Side-chain preferences of an antibody Fv against a Chryseobacterium T9SS type A sorting domain-containing protein

The target sequence, possibly a single domain of this protein, is: MENKAYVNANRDGFIISNKNNSNQFEYSILSIDGKEITKGFTNYNKNIDLSKFRKGTYIFRFKNEKGVLESVKIARQ

The starting Fv is: VH: EVQLVQSGAEVKKPGASVKVSCKASGYTFTIYYMHWVRQAPGQGLEWIGGIDPESGETKYRQKFQGRVTMTADTSTSTVYMELSSLRSEDTAVYYCARTPFDEELNIYRFAPGVWGQGTLVTVSS VL: DVQVTQSPSSLSASVGDRVTITCRSSQSLTAFFGIRRLSWYLHKPGKAPQLLIYEASNRASGVPDRFSGSGSGTDFTLTISSLQPEDFATYYCMQTGNGQWTFGQGTKVEIK

A model of the two together, with the target as the first chain:
Amino acid sequence: MENKAYVNANRDGFIISNKNNSNQFEYSILSIDGKEITKGFTNYNKNIDLSKFRKGTYIFRFKNEKGVLESVKIARQ
Amino acid sequence: EVQLVQSGAEVKKPGASVKVSCKASGYTFTIYYMHWVRQAPGQGLEWIGGIDPESGETKYRQKFQGRVTMTADTSTSTVYMELSSLRSEDTAVYYCARTPFDEELNIYRFAPGVWGQGTLVTVSS
Amino acid sequence: DVQVTQSPSSLSASVGDRVTITCRSSQSLTAFFGIRRLSWYLHKPGKAPQLLIYEASNRASGVPDRFSGSGSGTDFTLTISSLQPEDFATYYCMQTGNGQWTFGQGTKVEIK
Repeated sequence: MENKAYVNANRDGFIISNKNNSNQFEYSILSIDGKEITKGFTNYNKNIDLSKFRKGTYIFRFKNEKGVLESVKIARQ
Repeated sequence: EVQLVQSGAEVKKPGASVKVSCKASGYTFTIYYMHWVRQAPGQGLEWIGGIDPESGETKYRQKFQGRVTMTADTSTSTVYMELSSLRSEDTAVYYCARTPFDEELNIYRFAPGVWGQGTLVTVSS
Repeated sequence: DVQVTQSPSSLSASVGDRVTITCRSSQSLTAFFGIRRLSWYLHKPGKAPQLLIYEASNRASGVPDRFSGSGSGTDFTLTISSLQPEDFATYYCMQTGNGQWTFGQGTKVEIK
């Protein structure tokens, strides 16, 4: 089964889904103009908390299990 | 095909304002941050600022703060840049530019890669 | 705020020459995941700027392989291995850090 990364957002968080695993991955969060805000580690299927972020649009950038960078545009509402 | 088409050349007097449009086509307008860059005669490229068309959030280079306003109209896929209190040194070619997005790799790249054709704004008395 | 300075400001070269342009940043341009926030552009009068290199060393789509970029930290280089007639232009580096984008002052490459 192909894994599928998607945002299941609420007002202050989101999830990157993966049906096949809940493995840890490294991520960074940027504002849409490319300013780096934070980095860390999290897991697939785990809520990623944005509650401390100002309202706006962000880029969530992460290394997948193949070591390839992916990016998702996310909204903090 | 991704295209950015800008409004035509403008001639303005000092103290006036100018509003340049940039109409986007061939992609999902709200995904990409739009930048404005200018080049005055005999000068280098100068970043002015940018806008997120989805949220309307803007960032401006400090020297333009208070004189520039960027807006977006998602219904027409158009970004506008308005520069007020024009001076002769504002004579320049103004470009809109969009960052590339690699849909195959799902990666934003933070370097303008798709540019409008440019709009000459001339400020003269 | 991050400043970038190009060297040289201009140069004269002949078709076939190897050309090297440097860009020096006031602070490191290394971002998370080791991404280097430095791009190179070509600009000719009457035309829009053309992205040549992004993330220090990656050629943009359609850019000939005679263009290469290198560097890290604060020091970056654009190299044109064998200058062609269409390469006489002004070249700019650009940093994309901290949400404030800064071009270098430009390097004009002129025919000798």

The site spans target strands carrying E26 to L30, T57 to K63 and L69 to K73, together with the loop from S31 to E36. Heavy CDR-H1 and CDR-H2 meet I32, D33, T57 and K73, CDR-H3 lies across I59 and pairs with the backbone of S71, and light CDR-L1 covers the surface around Y27, R61 and L69. Antibody residues are marked heavy or light, unmarked residues belong to the target, and numbering is sequential along each chain. All structures here are computed, so every effect on binding is a prediction, not a measurement.

Light G99R, in CDR-L3, gives weaker predicted binding than the starting design. The glycine just grazes D33 and K35, and the arginine mutant cannot be placed reliably. There may be too little room beside the target loop for a long side chain.

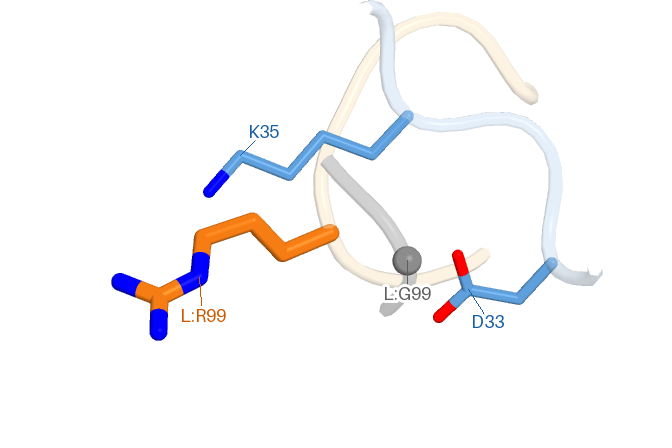
Light G99R beside D33 and K35, with the old residue in gray, the new one in orange and target residues in blue. Here and below, any dashes link polar atoms that lie close in one sampled model; the text follows the consensus of the predictions, so the two can differ.

With heavy F110I, in CDR-H3, predicted binding is far weaker. The phenylalanine rests against L30, D33, G34 and I59, whereas the mutant has no dependable bound structure. A smaller, branched side chain probably cannot replace the flat ring between loop and strands.

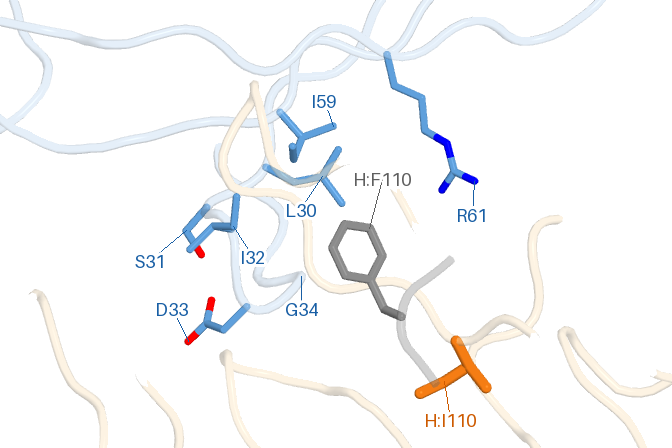
Heavy F110I, laid onto the earlier design's pose, with L30, D33, G34 and I59.

Heavy I31Q, in CDR-H1, leaves predicted binding about the same. Both side chains only brush I32 and K73, as suits a peripheral position, although heavy I107 loses its contact with L69. The isoleucine stays.

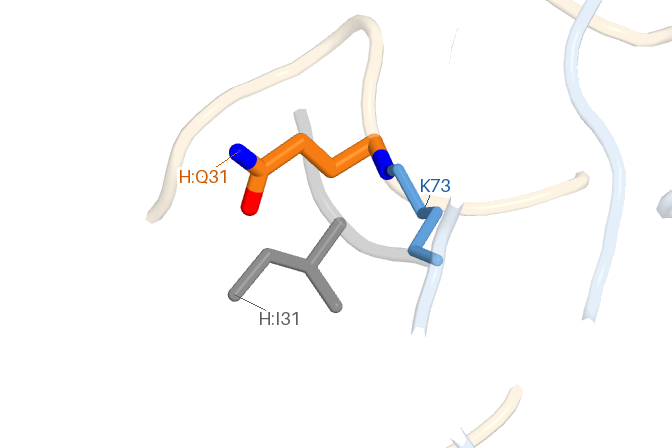
Heavy I31Q beside K73.

Heavy I31E makes little difference to predicted binding. The glutamate lies against K73, forming a salt bridge and a backbone hydrogen bond, but heavy E54 loses its own bridge to that lysine. One acid may simply replace the other. Light F32 also trades E36 and T38 for Y27, and the starting design remains the running best.

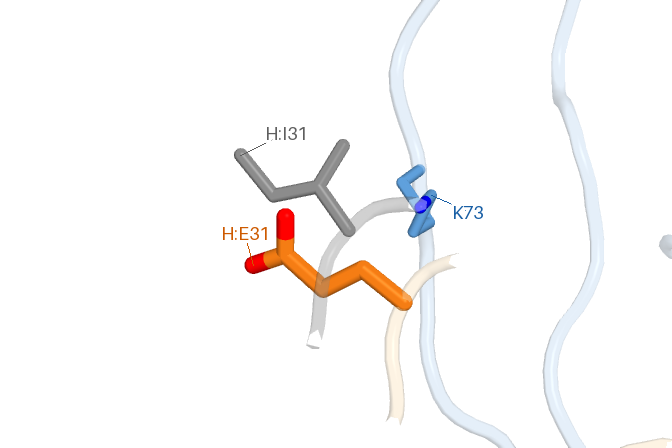
Heavy I31E beside K73.

Heavy E57D, in CDR-H2, makes predicted binding stronger and becomes the running best. The glutamate hardly engages G56 and T57, whereas aspartate, one methylene shorter, sits against G56, hydrogen-bonds to the T57 backbone and forms a salt bridge with R54. Elsewhere, heavy Y33 gains contact with T57, I59 and K73, while light F32 loses its packing against E36 and T38. Since the charge is unchanged, the benefit probably comes from a better-placed carboxylate.

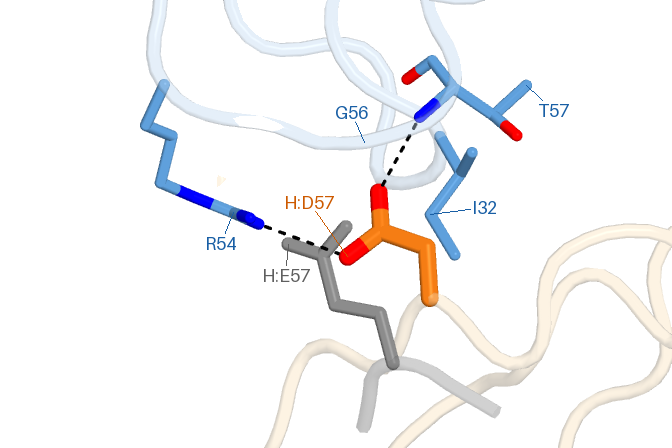
Heavy E57D with I32, R54, G56 and T57.

On this background, light G99N weakens predicted binding. The glycine's faint contact with D33 and K35 gives way to a complex too uncertain to interpret. As asparagine and arginine are both disfavored, the position may need glycine's small size or backbone freedom.

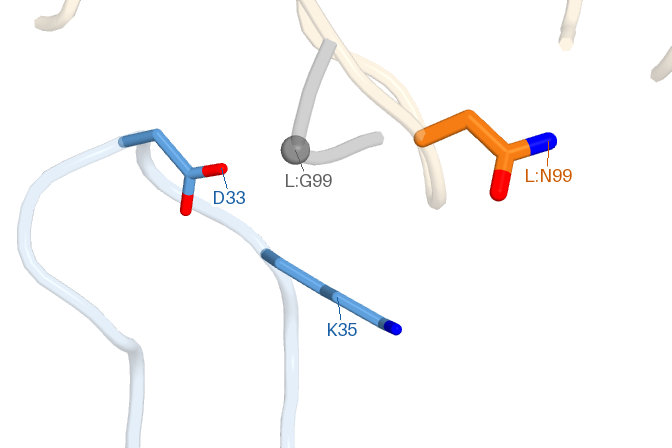
Light G99N beside D33 and K35.

Heavy F110Y has far weaker predicted binding than the running best. No trustworthy model shows what becomes of the ring's contacts with L30, D33, G34 and I59. Tyrosine adds only a hydroxyl, so this result and that for isoleucine suggest a snug site suited to an unsubstituted ring.

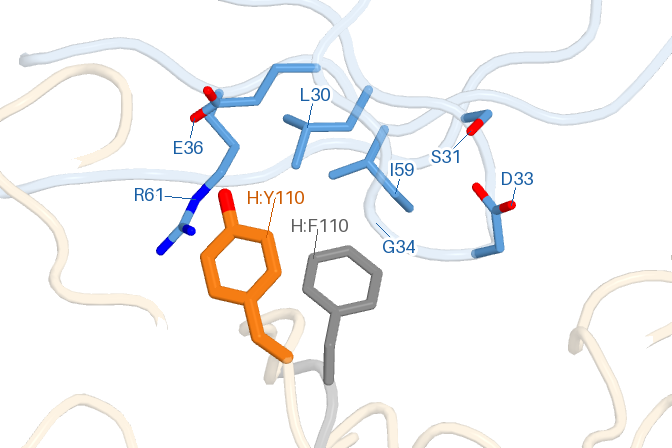
Heavy F110Y with L30, D33, G34, I59 and R61.

For light I35P, in CDR-L1, predicted binding is much weaker. The isoleucine lies against R61 and L69, and the mutant's placement is unresolved. Proline restricts the backbone and removes its amide hydrogen, which could distort the loop that also carries light F32 and light F33.

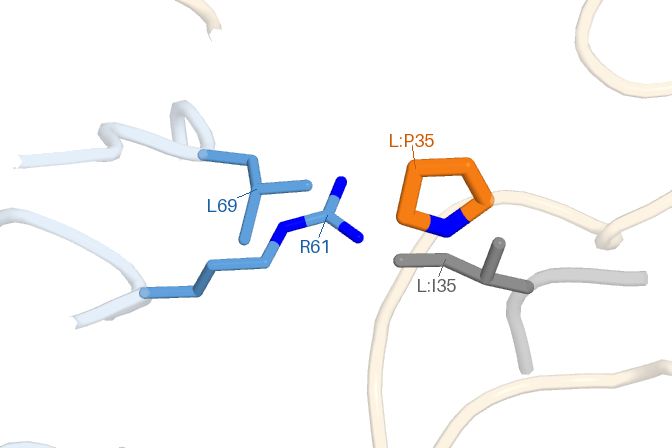
Light I35P with R61 and L69.

Heavy F101S, in CDR-H3, yields far stronger predicted binding and joins heavy E57D in the running best. The contacts do not explain this: phenylalanine only skims S71, serine makes no lasting target contact, and heavy D57 loses its salt bridge with R54. A small polar residue might let CDR-H3 settle more easily, but that is conjecture.

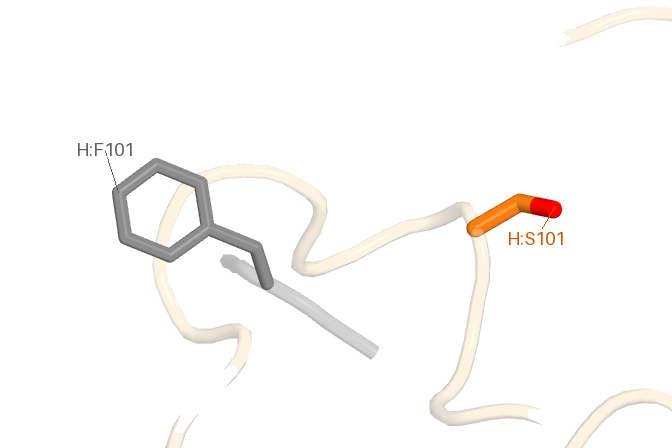
Heavy F101S, with the old binder laid onto the new pose and no target residue near enough to draw.

With heavy Y33F, in CDR-H1, predicted binding is stronger, and the mutation is carried forward. In the design it replaces, tyrosine contacts I32, T57 and I59; phenylalanine keeps these and also reaches K73. Removing the hydroxyl plausibly lets the ring sit more comfortably on this largely nonpolar patch.

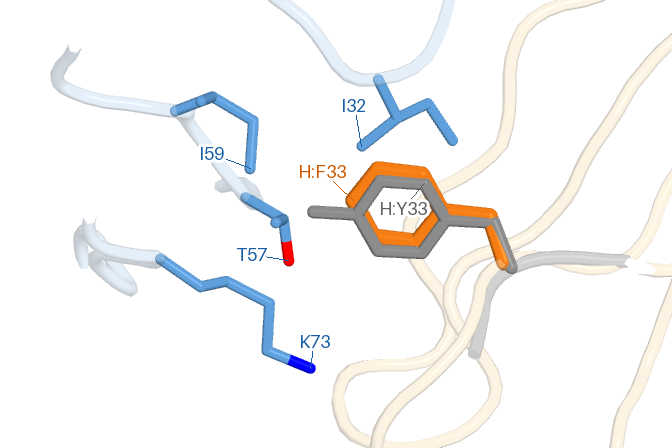
Heavy Y33F with I32, T57, I59 and K73.

Heavy L105T, in CDR-H3, leaves predicted binding essentially unchanged and is not kept. Leucine has no persistent partner on the target and threonine merely grazes S71, so neither seems to contribute much.

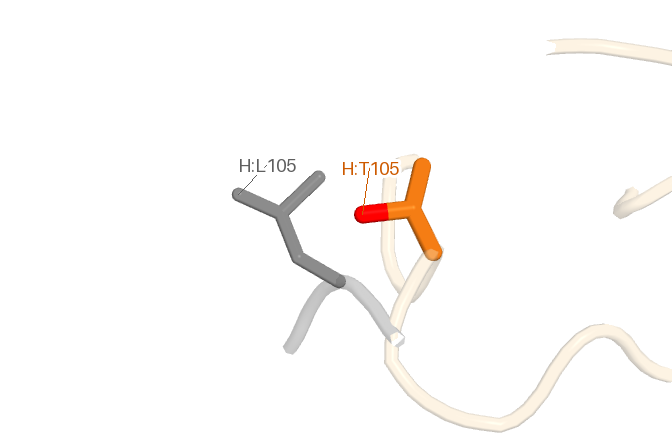
Heavy L105T, with no target residue near enough to draw.

Heavy N106H, one position along, is about level with the running best in predicted binding. The asparagine's backbone hydrogen-bonds to S71, while histidine makes only glancing contact there. The contacts do not reveal why losing these bonds costs so little, and asparagine is retained.

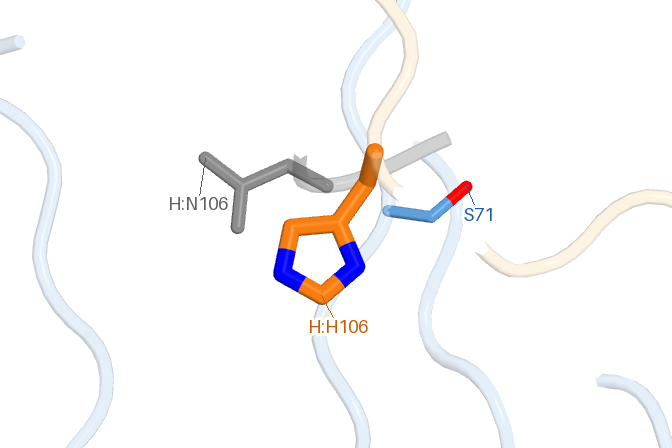
Heavy N106H beside S71.

Light I35D has no clear effect on predicted binding and is set aside. Nonpolar contact with R61 and L69 is exchanged for a salt bridge to R61, while heavy Y108 gains S71 and light F32 loses Y27 and S28. The charge pair may offset the lost packing, which would fit proline's penalty arising from the backbone.

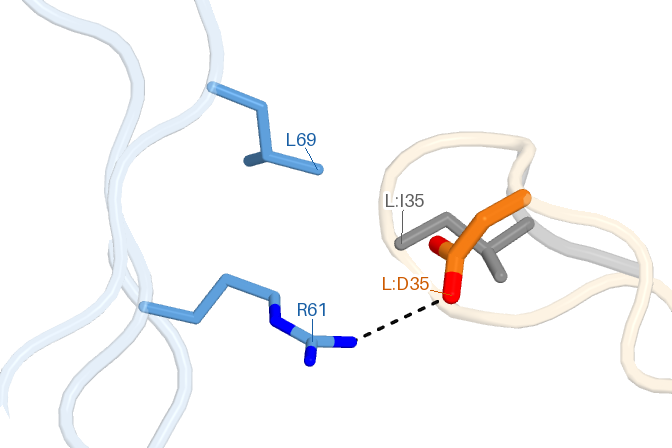
Light I35D with R61 and L69.

Heavy D52T, in CDR-H2, makes predicted binding far weaker. Aspartate nestles against T57 and K73, hydrogen-bonding to the first and forming a salt bridge with the second. Threonine keeps only the packing against T57, and heavy Y108 also loses touch with K73. The carboxylate appears to hold the lysine where other antibody residues can meet it.

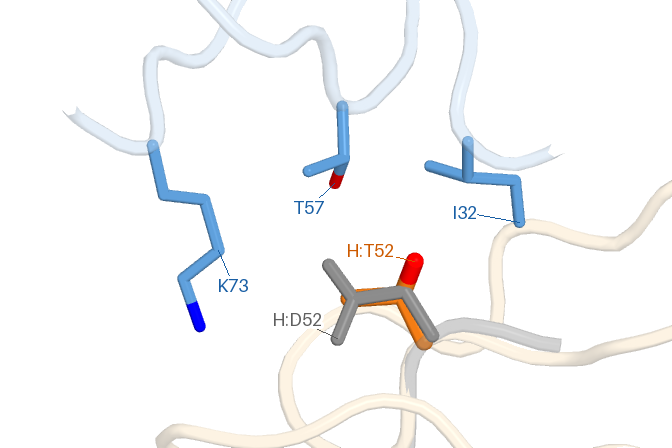
Heavy D52T with I32, T57 and K73.

For heavy I51V, also in CDR-H2, predicted binding is much the same, and the running best stands. Either residue scarcely reaches I32, so trimming one carbon probably removes little from the interface.

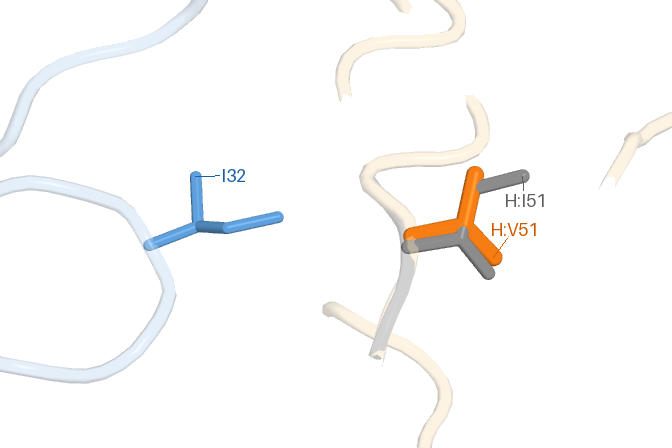
Heavy I51V beside I32.

Heavy S55N, in the same loop, is roughly neutral for predicted binding. Serine and asparagine each hydrogen-bond to T57, suggesting that either small polar side chain can serve. Serine remains in place.

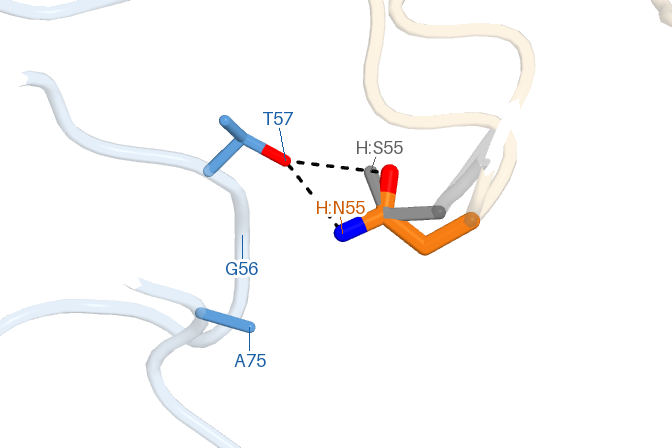
Heavy S55N with G56, T57 and A75.

With heavy Y108I, in CDR-H3, predicted binding holds about steady, and the mutation is not adopted. Isoleucine gives up the tyrosine's contact with K73 but preserves the packing against I59 and the hydrogen bond from its own backbone to R61. Neither seems to require a ring.

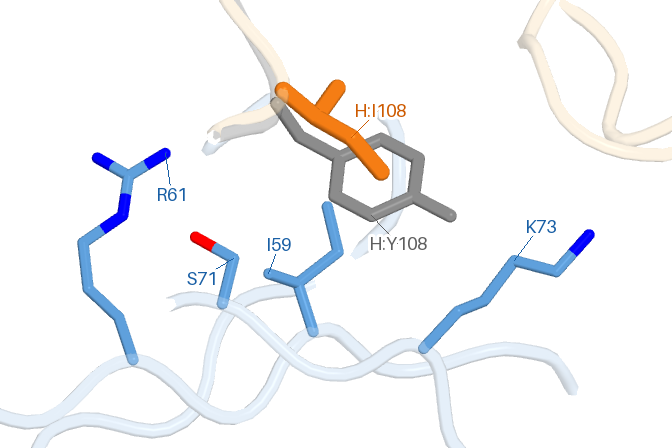
Heavy Y108I with I59, R61, S71 and K73.

Light R37S, in CDR-L1, hardly alters predicted binding. Arginine leans on G34 and hydrogen-bonds to its backbone, whereas serine has no stable contact with the target. Heavy Y108 gains a backbone hydrogen bond to S71, so the loss may be either minor or compensated. The running best keeps the arginine.

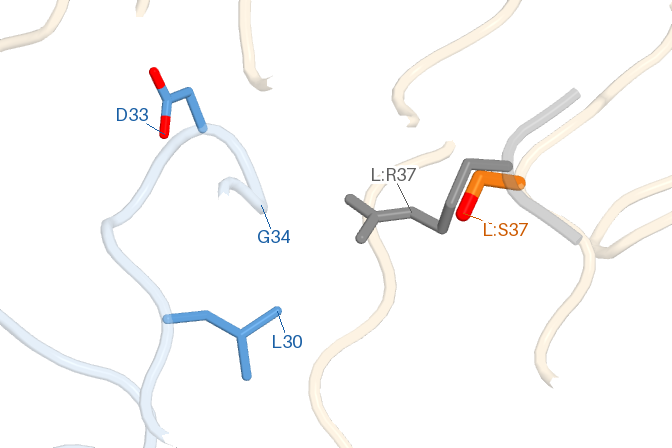
Light R37S with L30, D33 and G34.

The best design overall carries heavy E57D + F101S + Y33F and an unchanged light chain. Its interface is modeled with confidence, and its predicted binding is far stronger than that of the starting Fv.

Its sequence is: VH: EVQLVQSGAEVKKPGASVKVSCKASGYTFTIYFMHWVRQAPGQGLEWIGGIDPESGDTKYRQKFQGRVTMTADTSTSTVYMELSSLRSEDTAVYYCARTPSDEELNIYRFAPGVWGQGTLVTVSS VL: DVQVTQSPSSLSASVGDRVTITCRSSQSLTAFFGIRRLSWYLHKPGKAPQLLIYEASNRASGVPDRFSGSGSGTDFTLTISSLQPEDFATYYCMQTGNGQWTFGQGTKVEIK

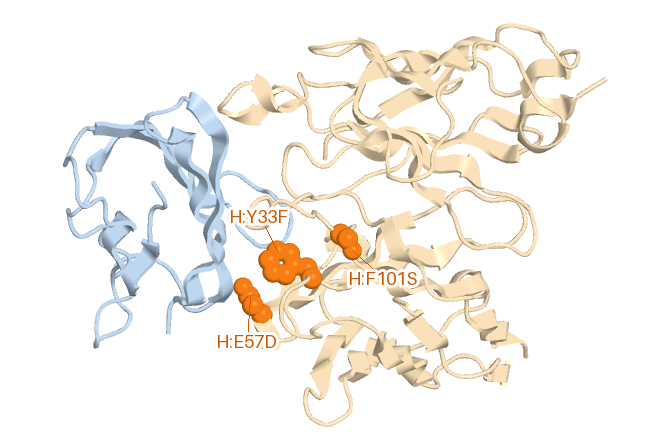
The whole final complex, with the target in pale blue, the antibody in pale orange and the side chains that differ from the start as orange spheres.

Taken together, the predictions favor nonpolar rings over the patch around I59, with acidic and polar groups beside T57 and K73. Phenylalanine is preferred to tyrosine at heavy 33, and strongly preferred to both tyrosine and isoleucine at heavy 110. Aspartate is favored at heavy 52, where it links T57 and K73, and at heavy 57, where it meets the T57 backbone, but another acid near K73 at heavy 31 adds no clear benefit. Serine does far better than phenylalanine at heavy 101, despite lacking a steady contact. Light F32 and light F33 cover the strands around Y27 in the models, although neither is varied.

The predictions allow more latitude elsewhere: tyrosine or isoleucine at heavy 108, a small hydrogen-bonding residue at heavy 55, isoleucine or aspartate facing R61 at light 35, and the substitutions tried at heavy 31, 51, 105 and 106 and light 37. They argue against replacing heavy F110, removing the carboxylate of heavy D52, placing proline at light 35 or enlarging light G99.